The target is a phage tail protein from Paenibacillus, possibly a single domain of it.

Target sequence: MEQEQMNLIMGIGPELQFSADIKKTIRVGTVKQIKEVNELHNDGLIKIKYSLAIGTPEEKEVATAKWVEILNIICIEGFDKEEFEDSIPELMESAVERFLLGQQGAG

Starting binder sequence: MSRRRRIIREQIRKYRILIRTFRRSVRSSVRFLRRFIRAYRRSSSSLRRELLRDQIRNTIKDYRAFRRLVRFFRRQLARAQAL

All structures and effects on binding described here are computed predictions, not measurements.

## Candidate 1: position 35

In silico, the p.Arg35Met variant's affinity declines relative to the starting binder, our reference for now. Arg35, in the binder's first helix, packs against the target's Glu97 and forms a salt bridge with it. Methionine is long and flexible but uncharged, and the variant finds no reliable pose, suggesting that the charge pair matters. The change is dropped.

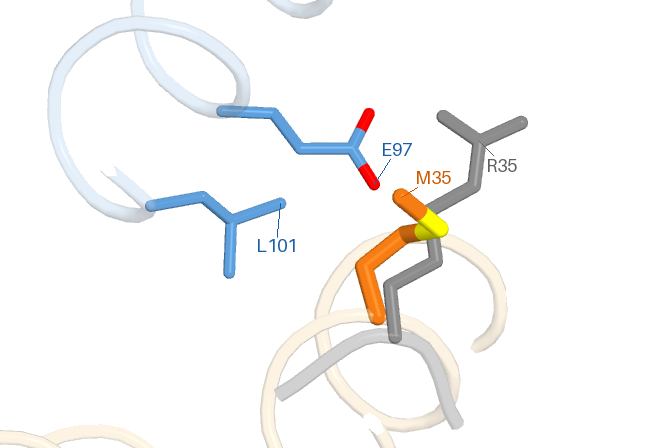
The p.Arg35Met change beside target Glu97 and Leu101, with the old side chain gray, the new one orange and target residues blue. The close-ups each come from a single predicted structure, whose polar contacts are dashed; only those that persist from model to model count as bonds in the text.

## Candidate 2: position 65

The model says p.Ala65Val greatly strengthens the interface. This residue in the second helix rests on the target's Ile46 both before and after, and valine's two extra methyl groups probably fit that hydrophobic neighbor more snugly. Elsewhere, binder Ile17 gains contact with target Ala53 and Ile54, while binder Leu18 picks up target Tyr50 and binder Leu69 lets it go. This becomes the reference.

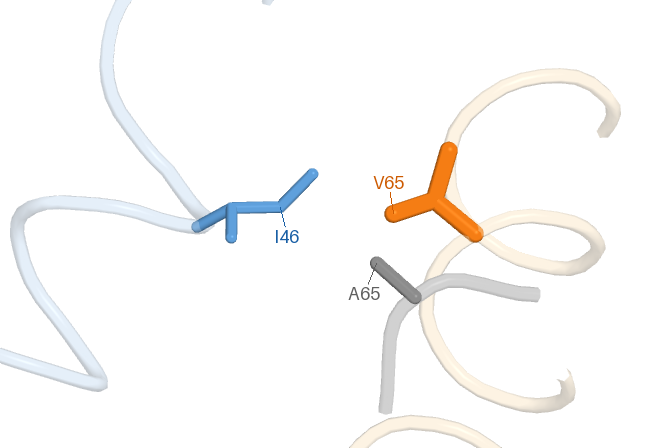
The p.Ala65Val change beside target Ile46.

## Candidate 3: position 32

For p.Phe32Gly, the predicted verdict on binding is neutral. The phenylalanine, in the first helix, lies against target Glu93 and Glu97. Glycine only grazes Glu97, and binder Arg35 stops packing there too. Perhaps a nonpolar ring gains little from two acidic neighbors. The reference stands.

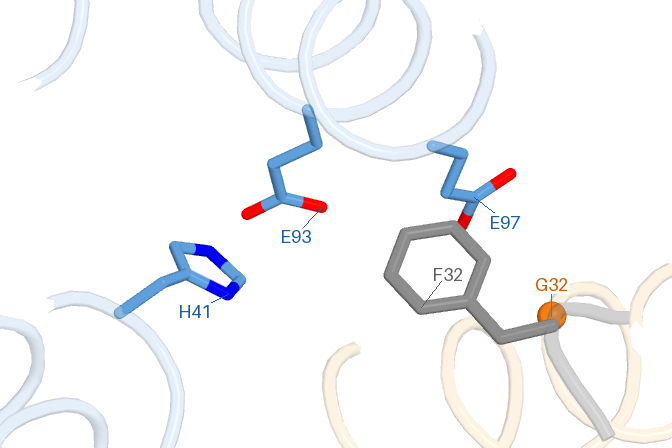
The p.Phe32Gly change with target His41, Glu93 and Glu97.

## Candidate 4: position 22

The p.Phe22Val variant is predicted to bind much worse. From the first helix, Phe22 covers target Ile46, Lys49 and Tyr50, whereas with valine no dependable pose emerges. A short, branched side chain presumably cannot span the surface that the ring does. Phenylalanine stays.

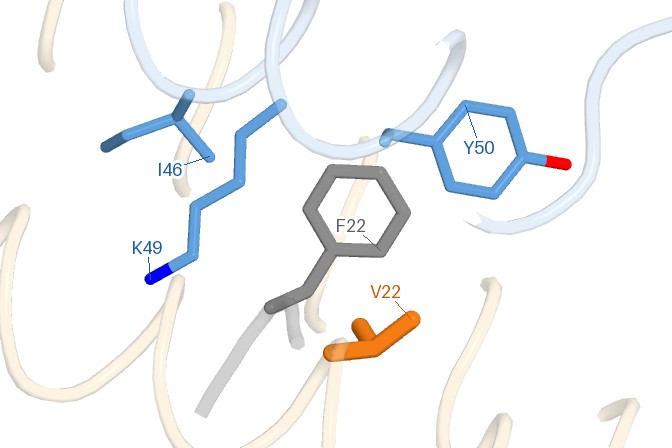
The p.Phe22Val change with target Ile46, Lys49 and Tyr50.

## Candidate 5: positions 43, 55 and 65

Together, p.Ser43Thr, p.Gln55Phe and p.Val65Ala strongly destabilize the modelled complex. The binder's Ser43 is a loop residue with no lasting target contact. Its Gln55, in the second helix, hydrogen-bonds to target Asn38 and packs on Leu100, while Val65 rests on target Ile46. The variant has no convincing pose. Undoing the helpful valine is a plausible cause, but the three effects cannot be separated, and none of the changes is kept.

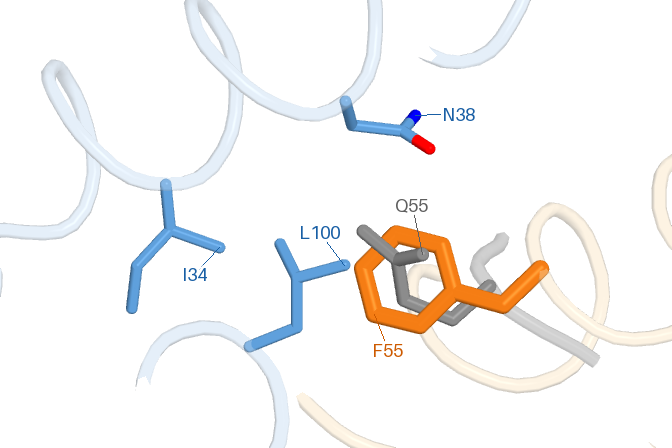
The p.Gln55Phe change with target Ile34, Asn38 and Leu100.

## Candidate 6: positions 3, 32 and 55

The combination of p.Arg3Leu, p.Phe32Trp and p.Gln55Phe is worth a look, because it greatly improves predicted binding. Position 3, early in the first helix, makes no steady contact either way. Where Phe32 lay on target Glu93 and Glu97, the larger tryptophan reaches His41, Val96, Glu97 and Leu100. Binder Phe55 gives up glutamine's hydrogen bond and packs against target Ile34, Asn38 and Leu100.

Both rings thus meet Leu100, and burying more hydrophobic surface is a likely explanation, though no single change can be credited. Binder Leu69 also gains target Ile46, while binder Phe22 and Leu51 lose target Tyr50 and Ile34, respectively. Evidently Phe55 can be accommodated, despite candidate 5. All three changes enter the reference.

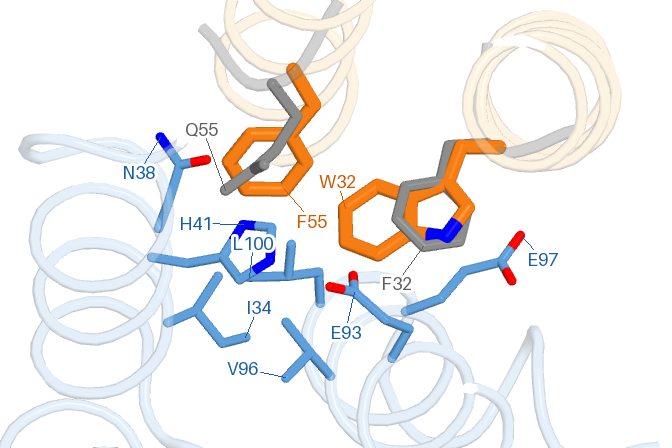
The p.Phe32Trp and p.Gln55Phe changes among target Ile34, Asn38, His41, Val96, Glu97 and Leu100.

## Candidate 7: position 22

The computed affinity of the p.Phe22Leu variant falls far below the reference's. Binder Phe22 now packs on target Ile46 and Lys49, and leucine, like valine, leaves no trustworthy pose. Hydrophobicity alone seems insufficient here; the ring's size or flat shape probably counts. The change is set aside.

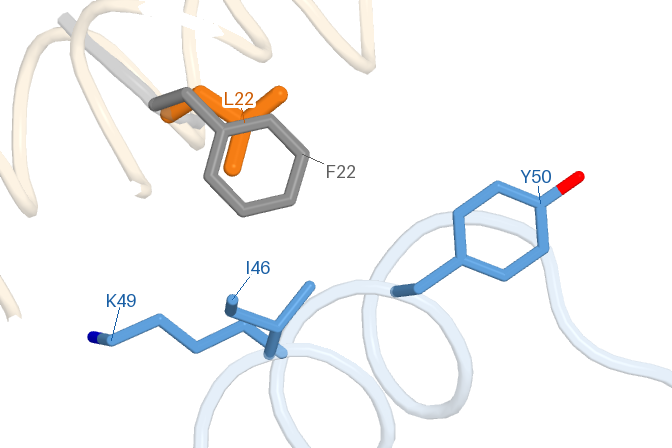
The p.Phe22Leu change, overlaid on the reference pose, with target Ile46, Lys49 and Tyr50.

## Candidate 8: positions 47 and 62

According to the model, p.Leu47Val with p.Asp62His strengthens the interface. Both sit in the second helix. Shortening Leu47 leaves only a glancing contact with target Val31. Asp62 hardly reached target Asn42 and Leu45, but histidine packs on both and hydrogen-bonds to Asn42. Binder Asp54 also gains a hydrogen bond to target Asn38, while binder Phe22 loses target Lys49.

A polar ring suits an amide next to a leucine, so histidine is the likelier contributor, although it is not tested alone. The pair is carried into the reference.

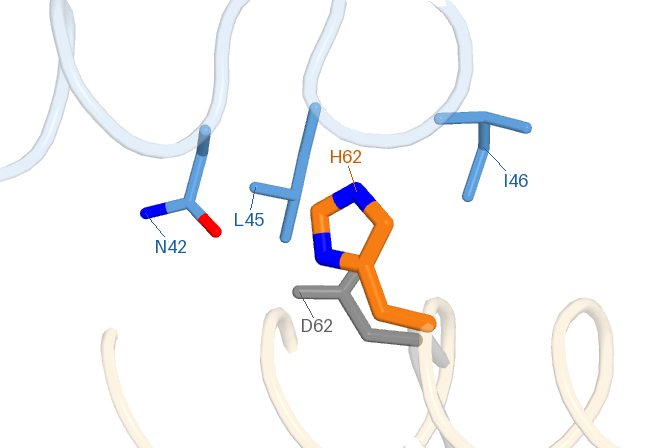
The p.Asp62His change with target Asn42, Leu45 and Ile46.

## Candidate 9: position 54

With p.Asp54Glu, the modelled effect on binding is neutral. The longer acid in the second helix keeps the hydrogen bond to target Asn38, and binder Asn58 adds another to the same residue without evident benefit. Either carboxylate apparently serves, and the reference keeps aspartate.

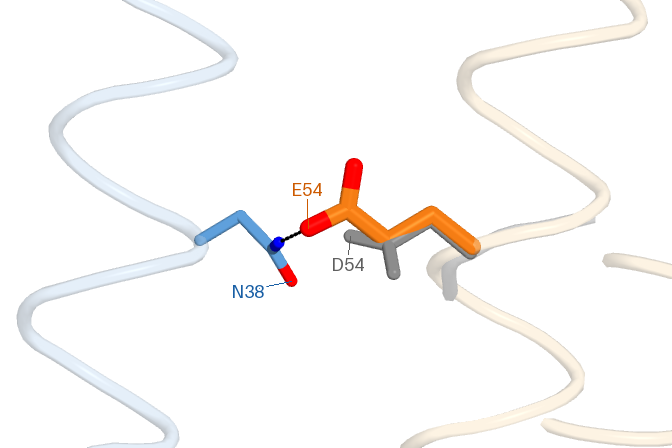
The p.Asp54Glu change beside target Asn38.

## Candidate 10: positions 25, 35 and 51

The variant carrying p.Ser25Asn, p.Arg35Gln and p.Leu51Val is expected to bind far worse. In the reference, Ser25 hydrogen-bonds to and packs on target Lys49, Arg35 pairs with target Glu97 and leans on Leu101, and Leu51, in the second helix, packs on target Lys35. No reliable pose survives the changes. Losing the arginine's charge fits candidate 1, but the bulkier asparagine or shorter valine could also contribute. All three are discarded.

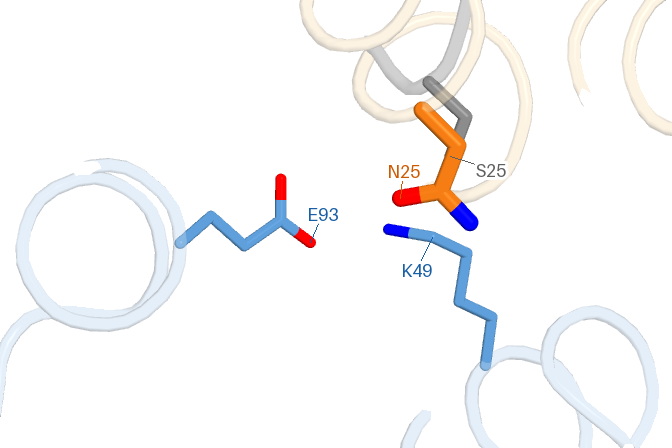
The p.Ser25Asn change, overlaid on the reference pose, with target Lys49 and Glu93.

## Candidate 11: position 35

In the prediction, p.Arg35Tyr severely destabilizes the complex. Tyrosine could in principle pack on target Leu101 as arginine does, but it cannot form the salt bridge to Glu97, and the model settles on no pose. Taken with methionine, this points to a need for positive charge at the end of a long side chain. Arginine stays.

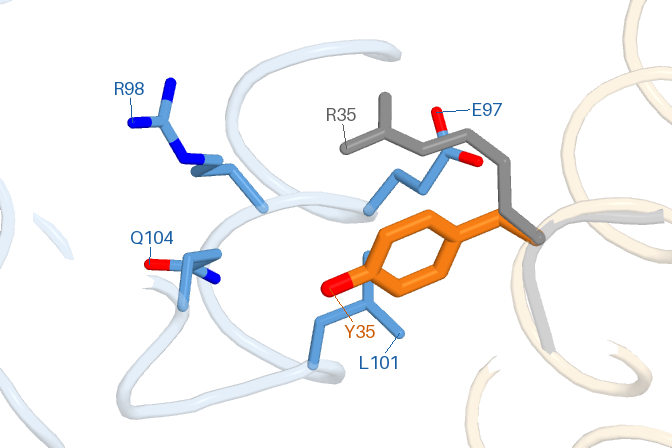
The p.Arg35Tyr change, overlaid on the reference pose, with target Glu97, Arg98, Leu101 and Gln104.

## Candidate 12: position 52

The p.Leu52Arg change is worth a look, because it hardly moves predicted binding. Leu52, in the second helix, only brushes target Leu101. Arginine hydrogen-bonds to that residue's backbone, but binder Arg48 loses its own bond there, so one donor appears simply to replace another. Binder His62 also gains target Ile46. The reference is unchanged.

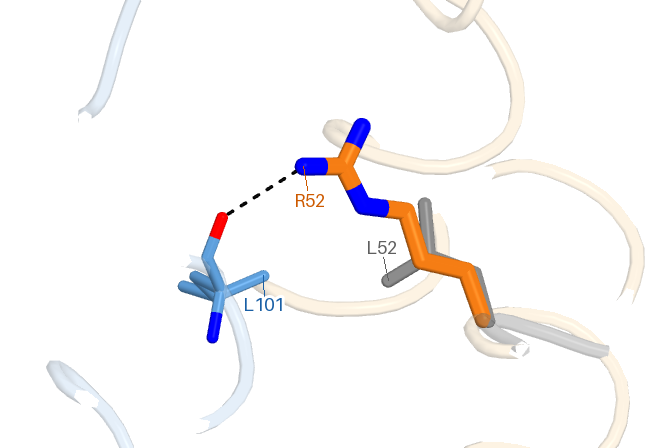
The p.Leu52Arg change beside target Leu101.

## Candidate 13: position 17

In silico, the p.Ile17Val variant's affinity is on par with the reference's. Both side chains pack from the first helix onto target Ala53 and Ile54, so isoleucine's extra carbon seems dispensable on this hydrophobic patch. With nothing gained, isoleucine remains.

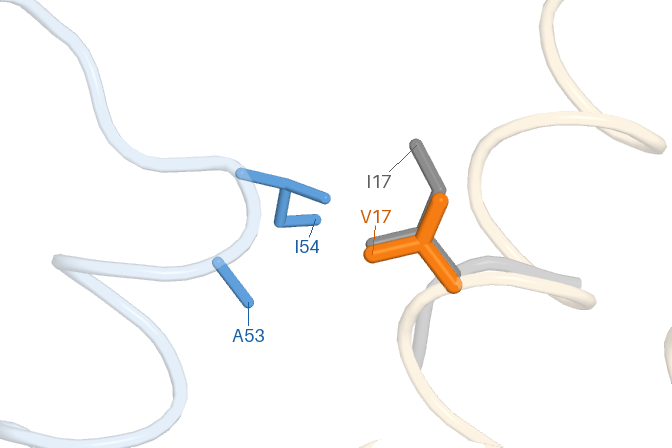
The p.Ile17Val change with target Ala53 and Ile54.

## Candidate 14: position 28

The model says p.Ser28Lys leaves the interface about as strong as before. Serine, in the first helix, hydrogen-bonds to target Glu93, and lysine turns this into a salt bridge. The cost of desolvating and ordering a flexible charged side chain may cancel the gain. Serine is retained.

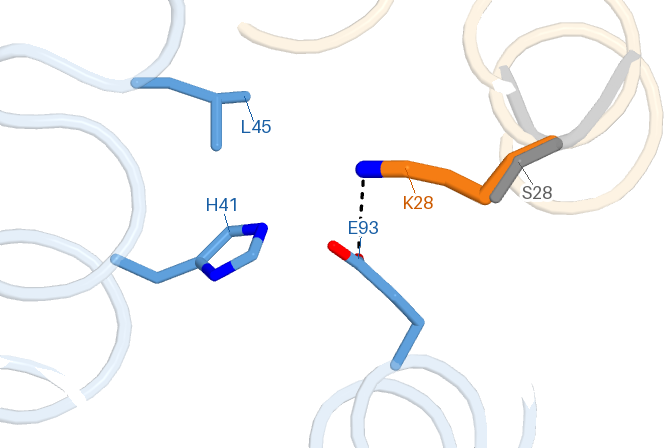
The p.Ser28Lys change with target His41, Leu45 and Glu93.

## Candidate 15: position 14

For p.Lys14Gln, the computed verdict is strongly unfavorable. Lys14, in the first helix, packs on target Ile54, whereas the variant adopts a different pose with glutamine against target Val31. Lysine's aliphatic stem or its charge may help favor the original arrangement, but one packing contact does not explain so large a loss. The reference stands.

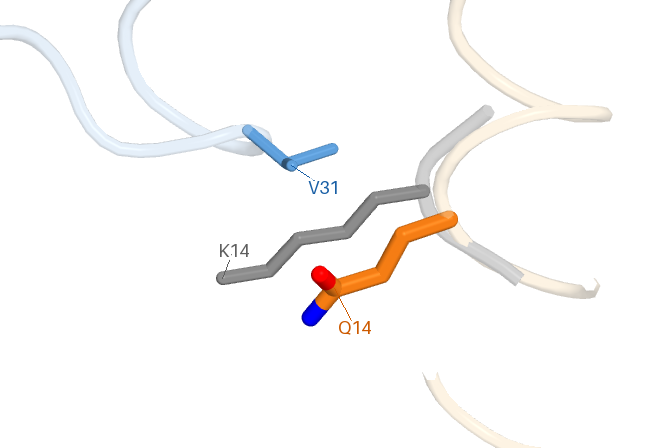
The p.Lys14Gln change beside target Val31, with the old binder laid onto the variant's pose.

## Candidate 16: positions 22 and 55

With p.Phe22Val and p.Phe55Thr, the binder is predicted to hold the target much less well. Val22 loses phenylalanine's contact with target Ile46. Thr55 hydrogen-bonds to target Asn38 and still touches Leu100, but no longer reaches Ile34. Binder Leu51 picks up target Val31 and Ile34, while binder Ile17 and Thr21 come away from the target's Ala53 and Ile54 patch.

That stretch of the first helix seems to lose its grip. Since Val22 alone was already damaging, threonine's share is unclear. Neither change is kept.

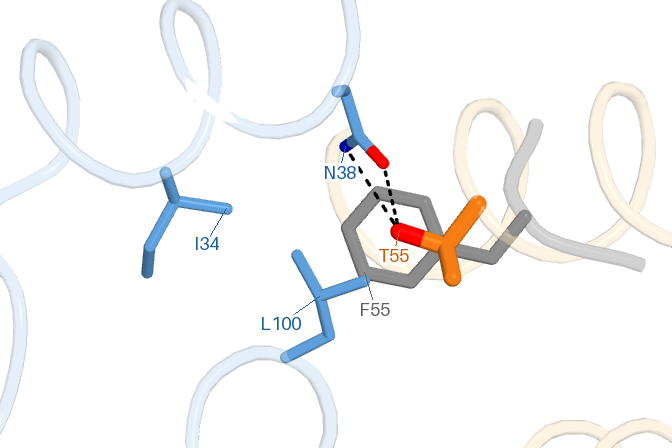
The p.Phe55Thr change with target Ile34, Asn38 and Leu100.

## Candidate 17: positions 28, 35 and 42

Combining p.Ser28Ala, p.Arg35Tyr and p.Arg42Thr sharply destabilizes the predicted complex, and no credible pose remains. All three lie in the first helix. Alanine cannot hydrogen-bond to target Glu93, tyrosine forfeits the salt bridge to target Glu97, and binder Arg42 had no steady contact to lose. Tyr35 alone had a similar effect, so we learn little about the other two. The set is dropped.

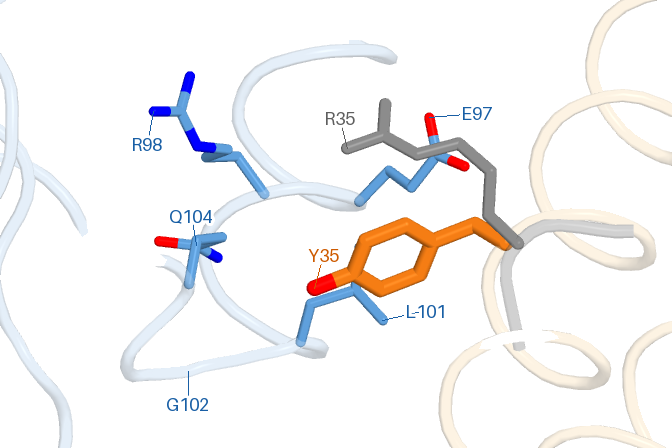
The p.Arg35Tyr change, overlaid on the reference pose, with target Glu97, Arg98, Leu101, Gly102 and Gln104.

## Candidate 18: positions 22 and 55

The pairing of p.Phe22Leu and p.Phe55Asp is worth a look, because it badly impairs predicted binding. It removes one ring from target Ile46 and another from Ile34, Asn38 and Leu100, leaving no dependable pose. A carboxylate should suit that largely hydrophobic site poorly, but Leu22 could account for the result by itself. The reference stands.

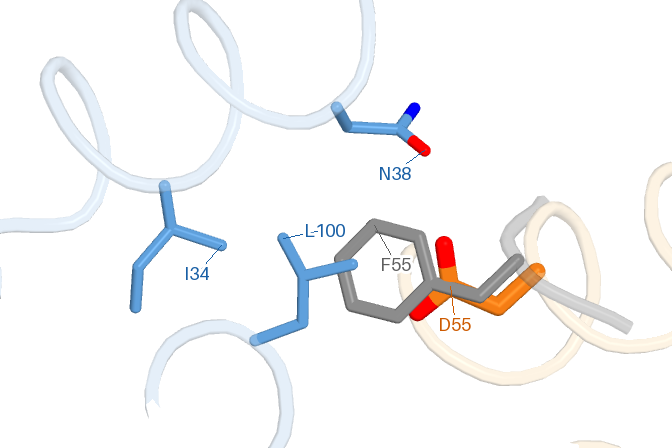
The p.Phe55Asp change, overlaid on the reference pose, with target Ile34, Asn38 and Leu100.

## What the predictions favor

The best design is candidate 8, which carries p.Arg3Leu, p.Phe32Trp, p.Leu47Val, p.Gln55Phe, p.Asp62His and p.Ala65Val. Its interface is confidently modelled, and it is predicted to bind far better than the starting binder.

Final binder sequence: MSLRRRIIREQIRKYRILIRTFRRSVRSSVRWLRRFIRAYRRSSSSVRRELLRDFIRNTIKHYRVFRRLVRFFRRQLARAQAL

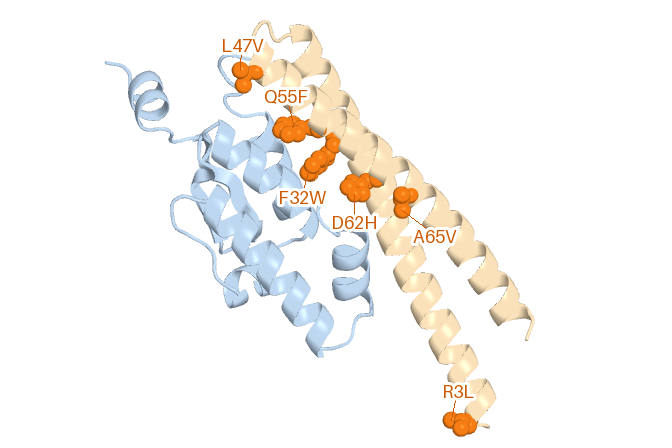
The whole final complex, with the target pale blue, the binder pale orange and side chains that differ from the start as orange spheres.

The predictions favor two binder helices that cover the target's hydrophobic patches and pair with the polar residues beside them. Around target Ile46, they call for phenylalanine at binder position 22 and valine rather than alanine at 65, with Phe66 and Leu69 alongside. Around target Leu100, they favor large aromatics at binder positions 32 and 55, although those arrived together. Target Glu97 appears to want the binder's Arg35, and histidine at binder position 62 probably suits target Asn42 and Leu45.

There is latitude at binder positions 17 (isoleucine or valine), 28 (serine or lysine), 52 (leucine or arginine) and 54 (either acid), where swapping or adding polar contacts or trimming a carbon brings no predicted gain. The changes to avoid in the binder are smaller aliphatic residues at 22, uncharged replacements at 35 and glutamine in place of Lys14.